# Substitutions in a Minibinder Against a DUF995 Protein

The binder covered a surface of strands and adjoining loops on a DUF995 domain-containing protein from Paracoccaceae, where aromatic side chains lay among polar and charged ones. It was a helical minibinder of 85 residues. All structures and binding effects described here were computed, not measured.

Target sequence: MLRSACTSPTKFIISAAVGLFFVSSPVSAQEFMTQAELLATIPGRTIQAKTDKGVPWAQAYSAGKKKGNIAVNFNGEMLKSKWYVKDDQWCEDWGDGKACWDVERVDANSLRMYENGKPKKNLWKLK

Starting binder: MSREEARREFEEALKAYEEAVEEVERRLEAKGDEEKLKEFDDLVDVIDESILKIFSMDHMSPKAKYELLAKVLRAYVRKLRALVA

The predicted pose of the binder on its target:
Amino acid sequence: MLRSACTSPTKFIISAAVGLFFVSSPVSAQEFMTQAELLATIPGRTIQAKTDKGVPWAQAYSAGKKKGNIAVNFNGEMLKSKWYVKDDQWCEDWGDGKACWDVERVDANSLRMYENGKPKKNLWKLK
Amino acid sequence: MSREEARREFEEALKAYEEAVEEVERRLEAKGDEEKLKEFDDLVDVIDESILKIFSMDHMSPKAKYELLAKVLRAYVRKLRALVA
Repeated sequence: MLRSACTSPTKFIISAAVGLFFVSSPVSAQEFMTQAELLATIPGRTIQAKTDKGVPWAQAYSAGKKKGNIAVNFNGEMLKSKWYVKDDQWCEDWGDGKACWDVERVDANSLRMYENGKPKKNLWKLK
Repeated sequence: MSREEARREFEEALKAYEEAVEEVERRLEAKGDEEKLKEFDDLVDVIDESILKIFSMDHMSPKAKYELLAKVLRAYVRKLRALVA
């Protein structure tokens, strides 16, 4: 009816559809784990990693619905802290500071942590 | 516990550790116990490495690092004093 015959929405739609398919940012941004994936992956496991200086560490993460505890064992001495998920981020509360990361699964047992969009040097290994 | 309280606990544990190192070394030297002096030196090296490792834990807050350091130092004081028990 209205102008459809000469600049058909069909051509526009195809072009817009190609443009919409071209808006592949959502597809290419699918590198971070969702809240559900985080909760299926980290709770109940031990994470091993290294500091930026290459010093190994390990932490045990309790099971939980959306929050739980972290146990640090250093030469038999125990310290506890808390984990939780917020949106699609893994978060930890160490008393006077909180840290949240976006998380990429690199392979079955390796996670890459992102802080403020920057990848951390060393992967977290699931045990 | 607050961050300030945790820092004070660490500082107290560090002071106790330094006193234990001095006293245990002195007593082992007075006894001429070369084997225990070797064990003492190795233990002090382990303690120094542990302090560096804990400070390197980038994902922990300052409060948590102080709490862990205090616990570890107190445990090492017990190990040091066992050398002369």

Each candidate carried substitutions in the binder and was compared with the baseline, the best design up to that point.

Candidate 1. Changing histidine 59 to arginine and alanine 64 to leucine lowered predicted affinity. His59, in a loop, had rested against target Trp57 and Trp94 and hydrogen-bonded to target Gln59, while Ala64 in helix 3 also touched Trp94. The model could not place the candidate reliably, perhaps because longer side chains crowded the tryptophans.

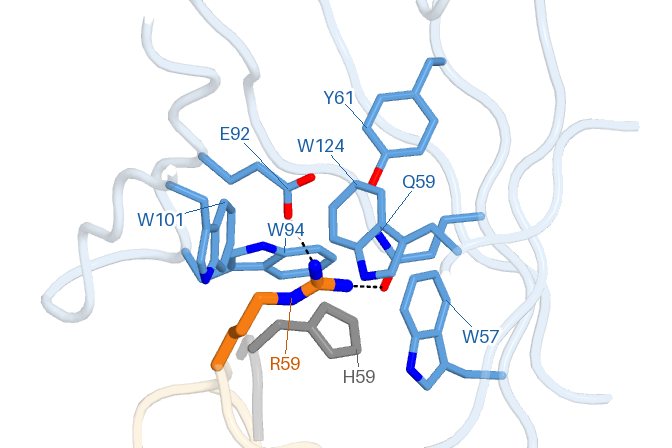
Histidine 59 to arginine near target Trp57, Gln59 and Trp94, with the old side chain gray, the new one orange and target residues blue. Only one of the repeated predictions is pictured each time, with dashes for its possible hydrogen bonds; the discussion ignores those that don't recur across predictions.

Candidate 2. Serine 50 to tyrosine with leucine 68 to phenylalanine was predicted to be harmful. Both original residues, on helices 2 and 3 respectively, had touched target Phe74, and Ser50 had hydrogen-bonded to target Asn75. No dependable complex emerged, suggesting too little room for the added rings.

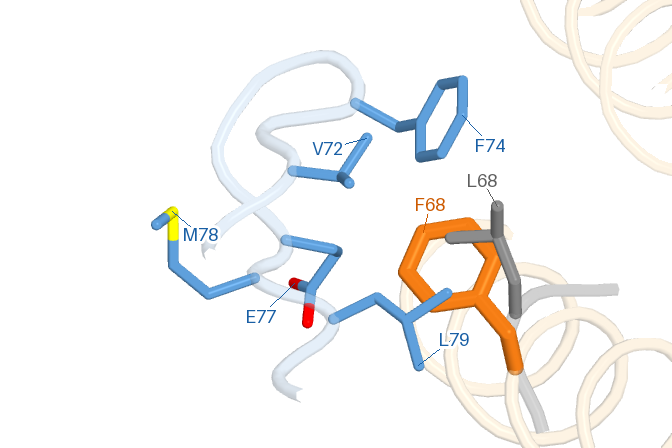
Leucine 68 to phenylalanine near target Phe74 and Leu79.

Candidate 3. Serine 61 to asparagine and lysine 63 to isoleucine were together expected to reduce affinity. Just before helix 3, Ser61 had hydrogen-bonded to target Asp96 and the backbone of Trp94, and Lys63 had lain against Asp96. Placement became uncertain, possibly because this polar arrangement needed serine's short reach or lysine's charge.

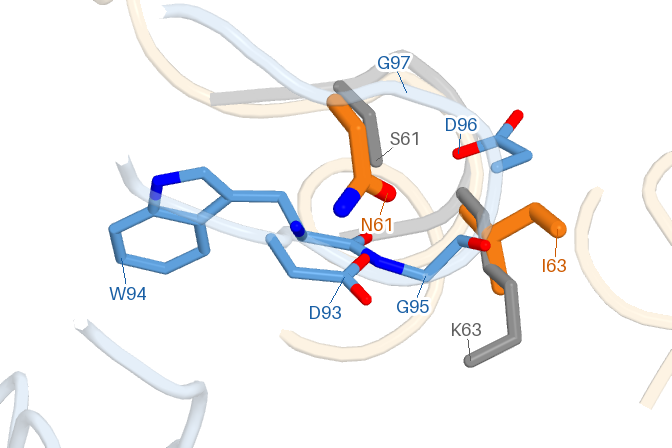
Serine 61 to asparagine and lysine 63 to isoleucine, overlaid on the baseline pose near target Trp94 and Asp96.

Candidate 4. With histidine 59 to tyrosine and alanine 64 to asparagine, the binder was less likely to bind, by the model. Its position was unresolved. As in candidate 1, both side chains beside target Trp94 had grown, so crowding was a plausible explanation.

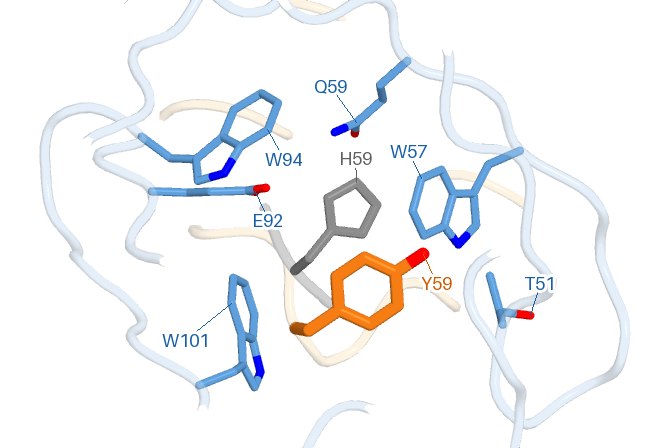
Histidine 59 to tyrosine, overlaid on the baseline pose near target Trp57, Gln59 and Trp94.

Candidate 5. Predicted affinity fell after methionine 57 to glutamine and serine 61 to alanine. The first put a polar amide where the loop had touched target Phe74, and the second removed the hydroxyl that bonded to the target's Trp94–Asp96 loop. Either could explain the lack of a well-defined complex.

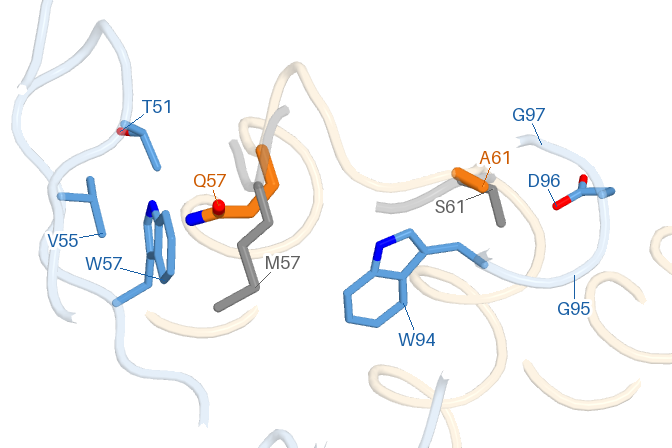
Methionine 57 to glutamine and serine 61 to alanine, overlaid on the baseline pose near target Trp57, Trp94 and Asp96.

Candidate 6. Arginine 3 to lysine with isoleucine 54 to leucine was predicted to be harmful. Arg3 in helix 1 had formed a salt bridge with target Asp96, and Ile54 in helix 2 had leaned on target Phe74. Charge and hydrophobicity were preserved, yet docking became unreliable, implying that shape mattered.

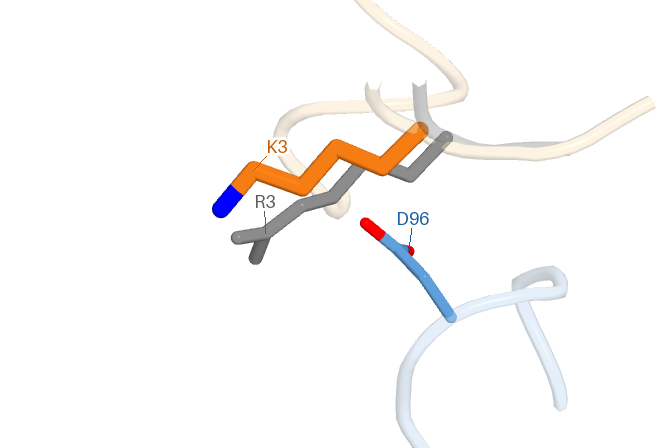
Arginine 3 to lysine beside target Asp96.

Candidate 7. Glutamate 67 to glutamine and leucine 68 to glutamine gave lower predicted affinity. Both helix 3 residues had covered target Leu79, with Leu68 also reaching Phe74. The new contacts could not be established, but an amide at 68 probably suited this nonpolar patch poorly.

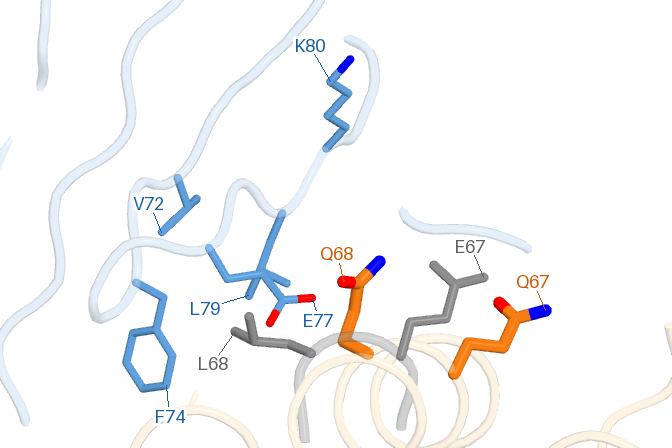
Glutamate 67 and leucine 68, each changed to glutamine, near target Phe74 and Leu79.

Candidate 8. Proline 62 to lysine with glutamate 67 to phenylalanine was expected to reduce affinity. Pro62 had only grazed target Asp96, while Glu67 had met Leu79. No reliable arrangement was found. Proline often suits the start of a helix, so its loss may have unsettled helix 3.

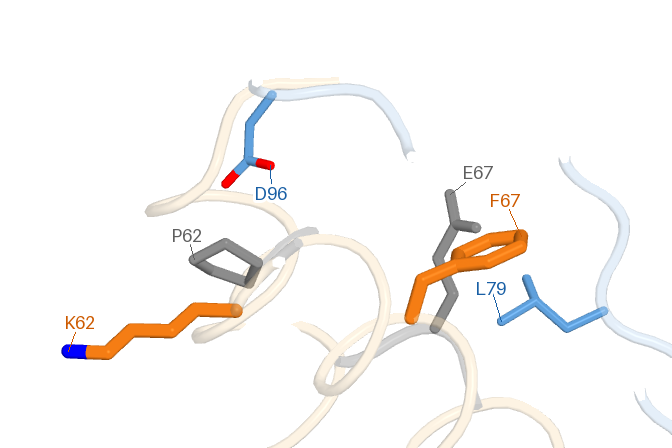
Proline 62 to lysine and glutamate 67 to phenylalanine near target Asp96 and Leu79.

Candidate 9. The model judged binding less likely after aspartate 58 to glutamate and lysine 63 to glutamate. Loop residue 58, previously close to target Asp52, stayed acidic, and position 63 became acidic where it had touched Asp96. Repulsion may explain why the binder's location was uncertain.

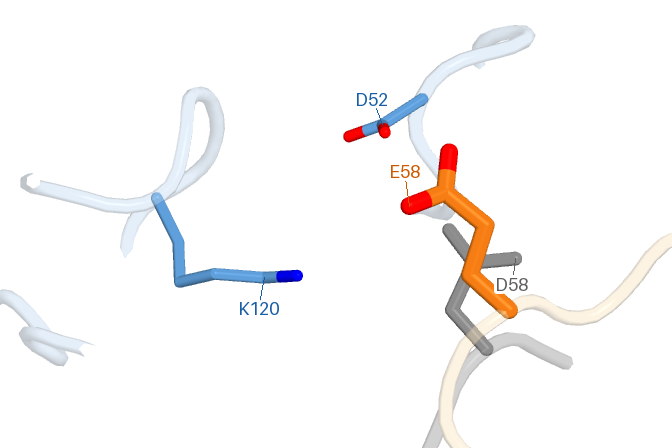
Aspartate 58 to glutamate, overlaid on the baseline pose near target Asp52 and Lys120.

Candidate 10. Lysine 71 to proline was predicted to be harmful. Lys71 had lain against target Glu77 from the middle of helix 3, and the candidate could not be docked convincingly. Proline removed a complementary charge and, lacking a backbone NH, probably distorted the helix.

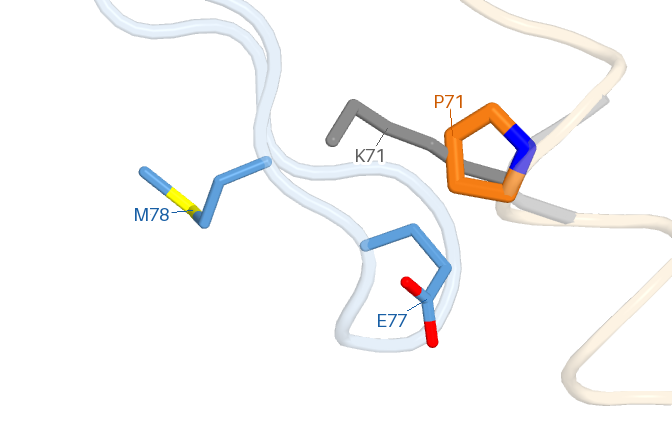
Lysine 71 to proline, overlaid on the baseline pose near target Glu77 and Met78.

Candidate 11. Serine 50 to lysine lowered predicted affinity. The serine's contacts with target Phe74 and Asn75 gave way to an ill-defined complex. Together with the tyrosine of candidate 2, this suggested that the position needed a small side chain.

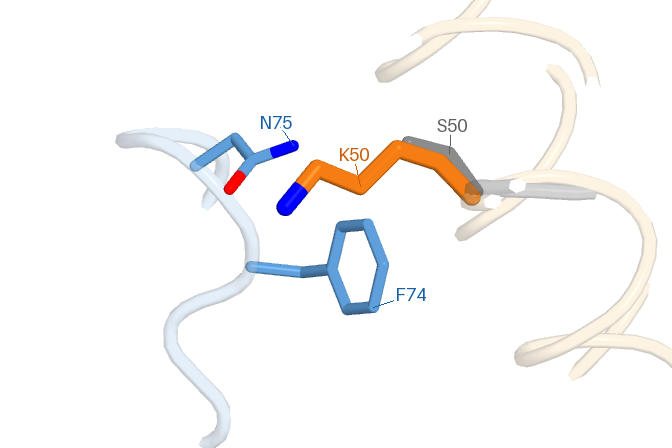
Serine 50 to lysine, overlaid on the baseline pose near target Phe74 and Asn75.

Candidate 12. Isoleucine 54 to leucine with alanine 75 to threonine was expected to reduce affinity. The original residues had touched target Phe74 and Glu77, respectively, and the new interface was unresolved. Leucine 54 again came under suspicion, although threonine, branched and less suited to helices, could also have contributed.

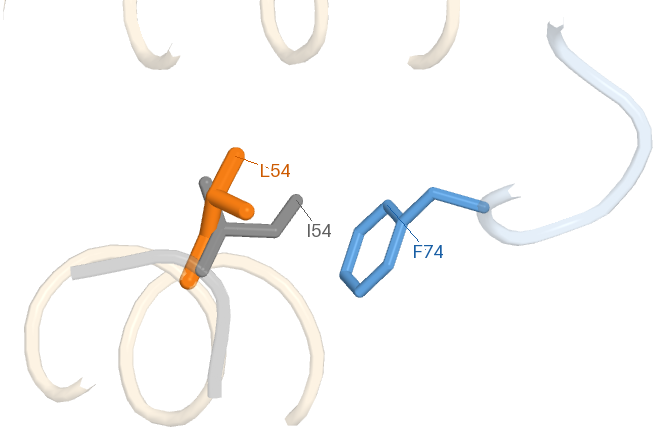
Isoleucine 54 to leucine beside target Phe74.

Candidate 13. Tyrosine 76 to phenylalanine and arginine 78 to lysine, both in helix 3, were predicted to be harmless, with about the same affinity. Phe76 lost the hydrogen bond to target Asn75, and Lys78 lost a marginal contact with Glu77. Both interactions appeared dispensable, and the starting design remained the baseline.

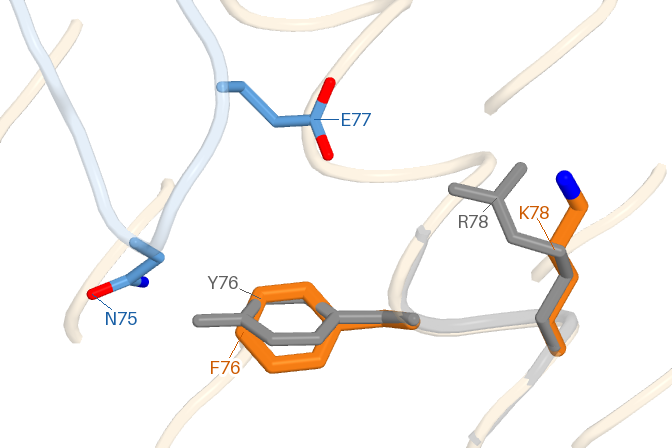
Tyrosine 76 to phenylalanine and arginine 78 to lysine near target Asn75 and Glu77.

Candidate 14. Predicted affinity was lower with isoleucine 54 to alanine and serine 61 to alanine. These removed nonpolar bulk beside target Phe74 and the hydroxyl facing Asp96. The binder found no clear resting place, as with every earlier substitution at either position, although none had been tested alone.

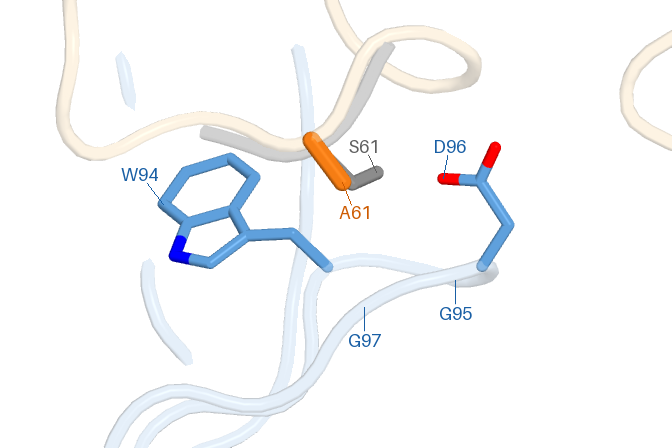
Serine 61 to alanine near target Trp94 and Asp96.

Candidate 15. Isoleucine 47 to methionine with glutamate 49 to aspartate was expected to enhance affinity. Neither helix 2 position touched the target consistently, before or after. Elsewhere, binder Met57 gained contact with target Trp57, and binder Tyr76 lost its bond to Asn75. The contacts gave no direct explanation. This candidate became the baseline.

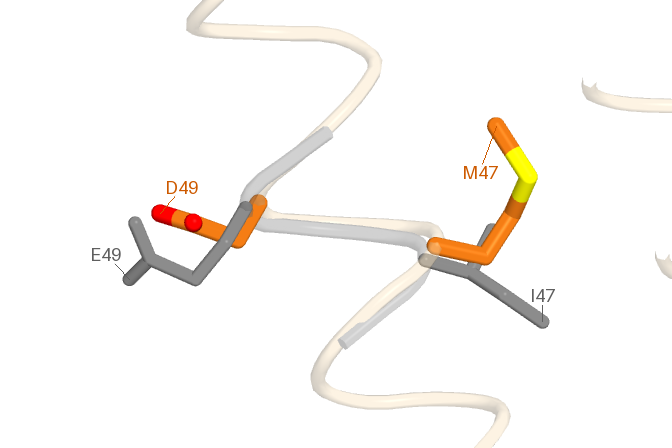
Isoleucine 47 to methionine and glutamate 49 to aspartate, with no target residue near enough to show.

Candidate 16. Alanine 16 to glutamate and lysine 53 to glutamate gave much higher predicted affinity. Position 16, in helix 1, stayed clear of the target. In helix 2, binder Lys53 had rested on target Val55 and Phe74, whereas Glu53 met Thr51 and hydrogen-bonded to Trp57. A carboxylate can accept a bond from tryptophan's ring NH, which lysine cannot, making this the likelier contributor, though it was not isolated.

Binder Asp49 also gained hydrogen bonds to target Thr51 and the backbone of Asp52, despite nearing that residue's negative charge. Binder Asp58 no longer lay close to Asp52, while Ser50 lost its bond to target Asn75 and His59 its backbone bond to Trp94. Both substitutions entered the baseline.

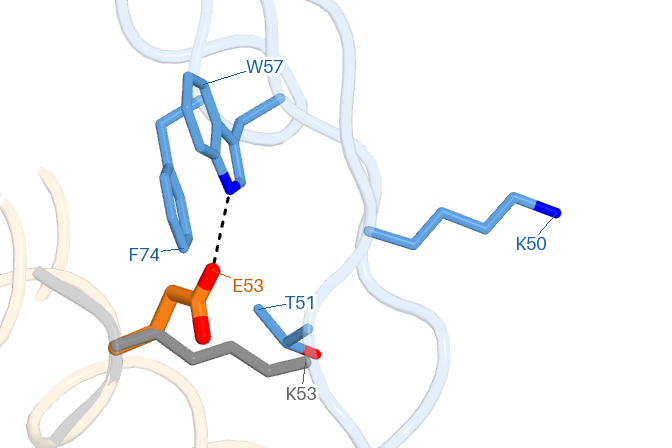
Lysine 53 to glutamate near target Thr51, Trp57 and Phe74, with the earlier binder overlaid on the new pose.

Candidate 17. Valine 46 to leucine was predicted to be helpful. From helix 2, valine had scarcely reached target Lys53 and Val55, but the longer leucine settled against Val55, probably burying more nonpolar surface. Binder Asp49 also came to rest on target Thr51, Glu53 reached Phe74, and Arg78 formed a salt bridge with Glu77. The substitution was kept.

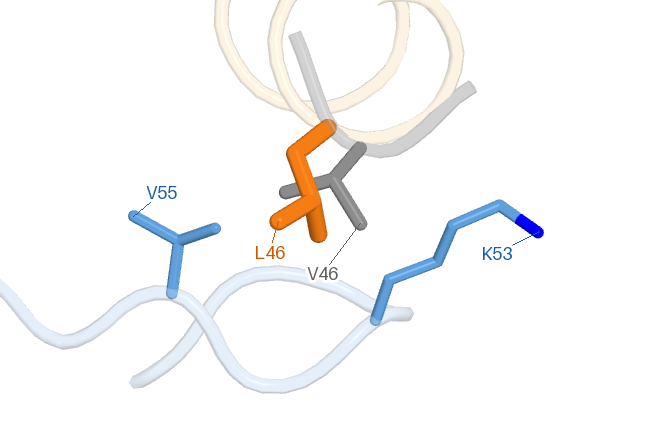
Valine 46 to leucine near target Lys53 and Val55.

Candidate 17, which also carried the substitutions of candidates 15 and 16, was the best design. Its interface was confidently modelled, and its predicted affinity was far above that of the starting binder.

Final binder: MSREEARREFEEALKEYEEAVEEVERRLEAKGDEEKLKEFDDLVDLMDDSILEIFSMDHMSPKAKYELLAKVLRAYVRKLRALVA

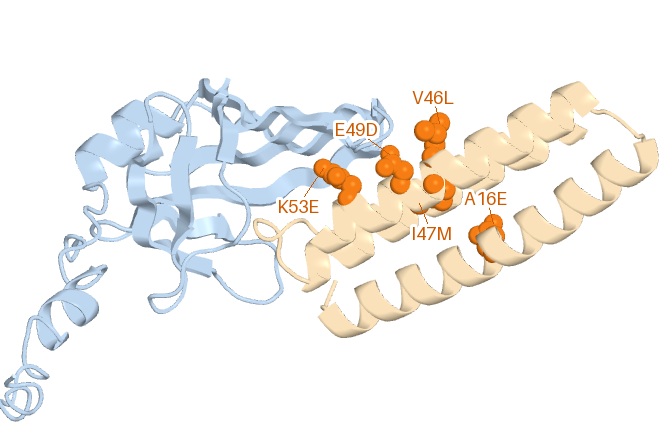
The final complex, with the target pale blue, the binder pale orange and side chains that differ from the start as orange spheres.

The predictions favored nonpolar side chains of the right shape around the target's exposed hydrophobic residues: binder Ile54, Met57, Leu68 and Val72 on Phe74, and Leu46 on Val55. They favored a hydrogen-bond acceptor, Glu53, facing target Trp57, with Asp49 bonding to Thr51. In the binder's loop, His59 lay against target Trp57 and Trp124 and bonded to Gln59, while Asp58 engaged the target's Lys120–Asn122 loop. Small Ser61 and Ala64 fitted beside target Trp94, and basic residues complemented the target's acids: Arg3 and Lys63 at Asp96, Lys71 and Arg78 at Glu77. Hydrogen bonds to target Asn75 appeared unnecessary.

The predictions argued against a large side chain at binder position 50 and against proline within helix 3 at 71. With less certainty, because the substitutions came in pairs, they also disfavored enlarging 59 and 64, replacing Ile54, Ser61 or Leu68, and placing a negative charge beside target Asp96.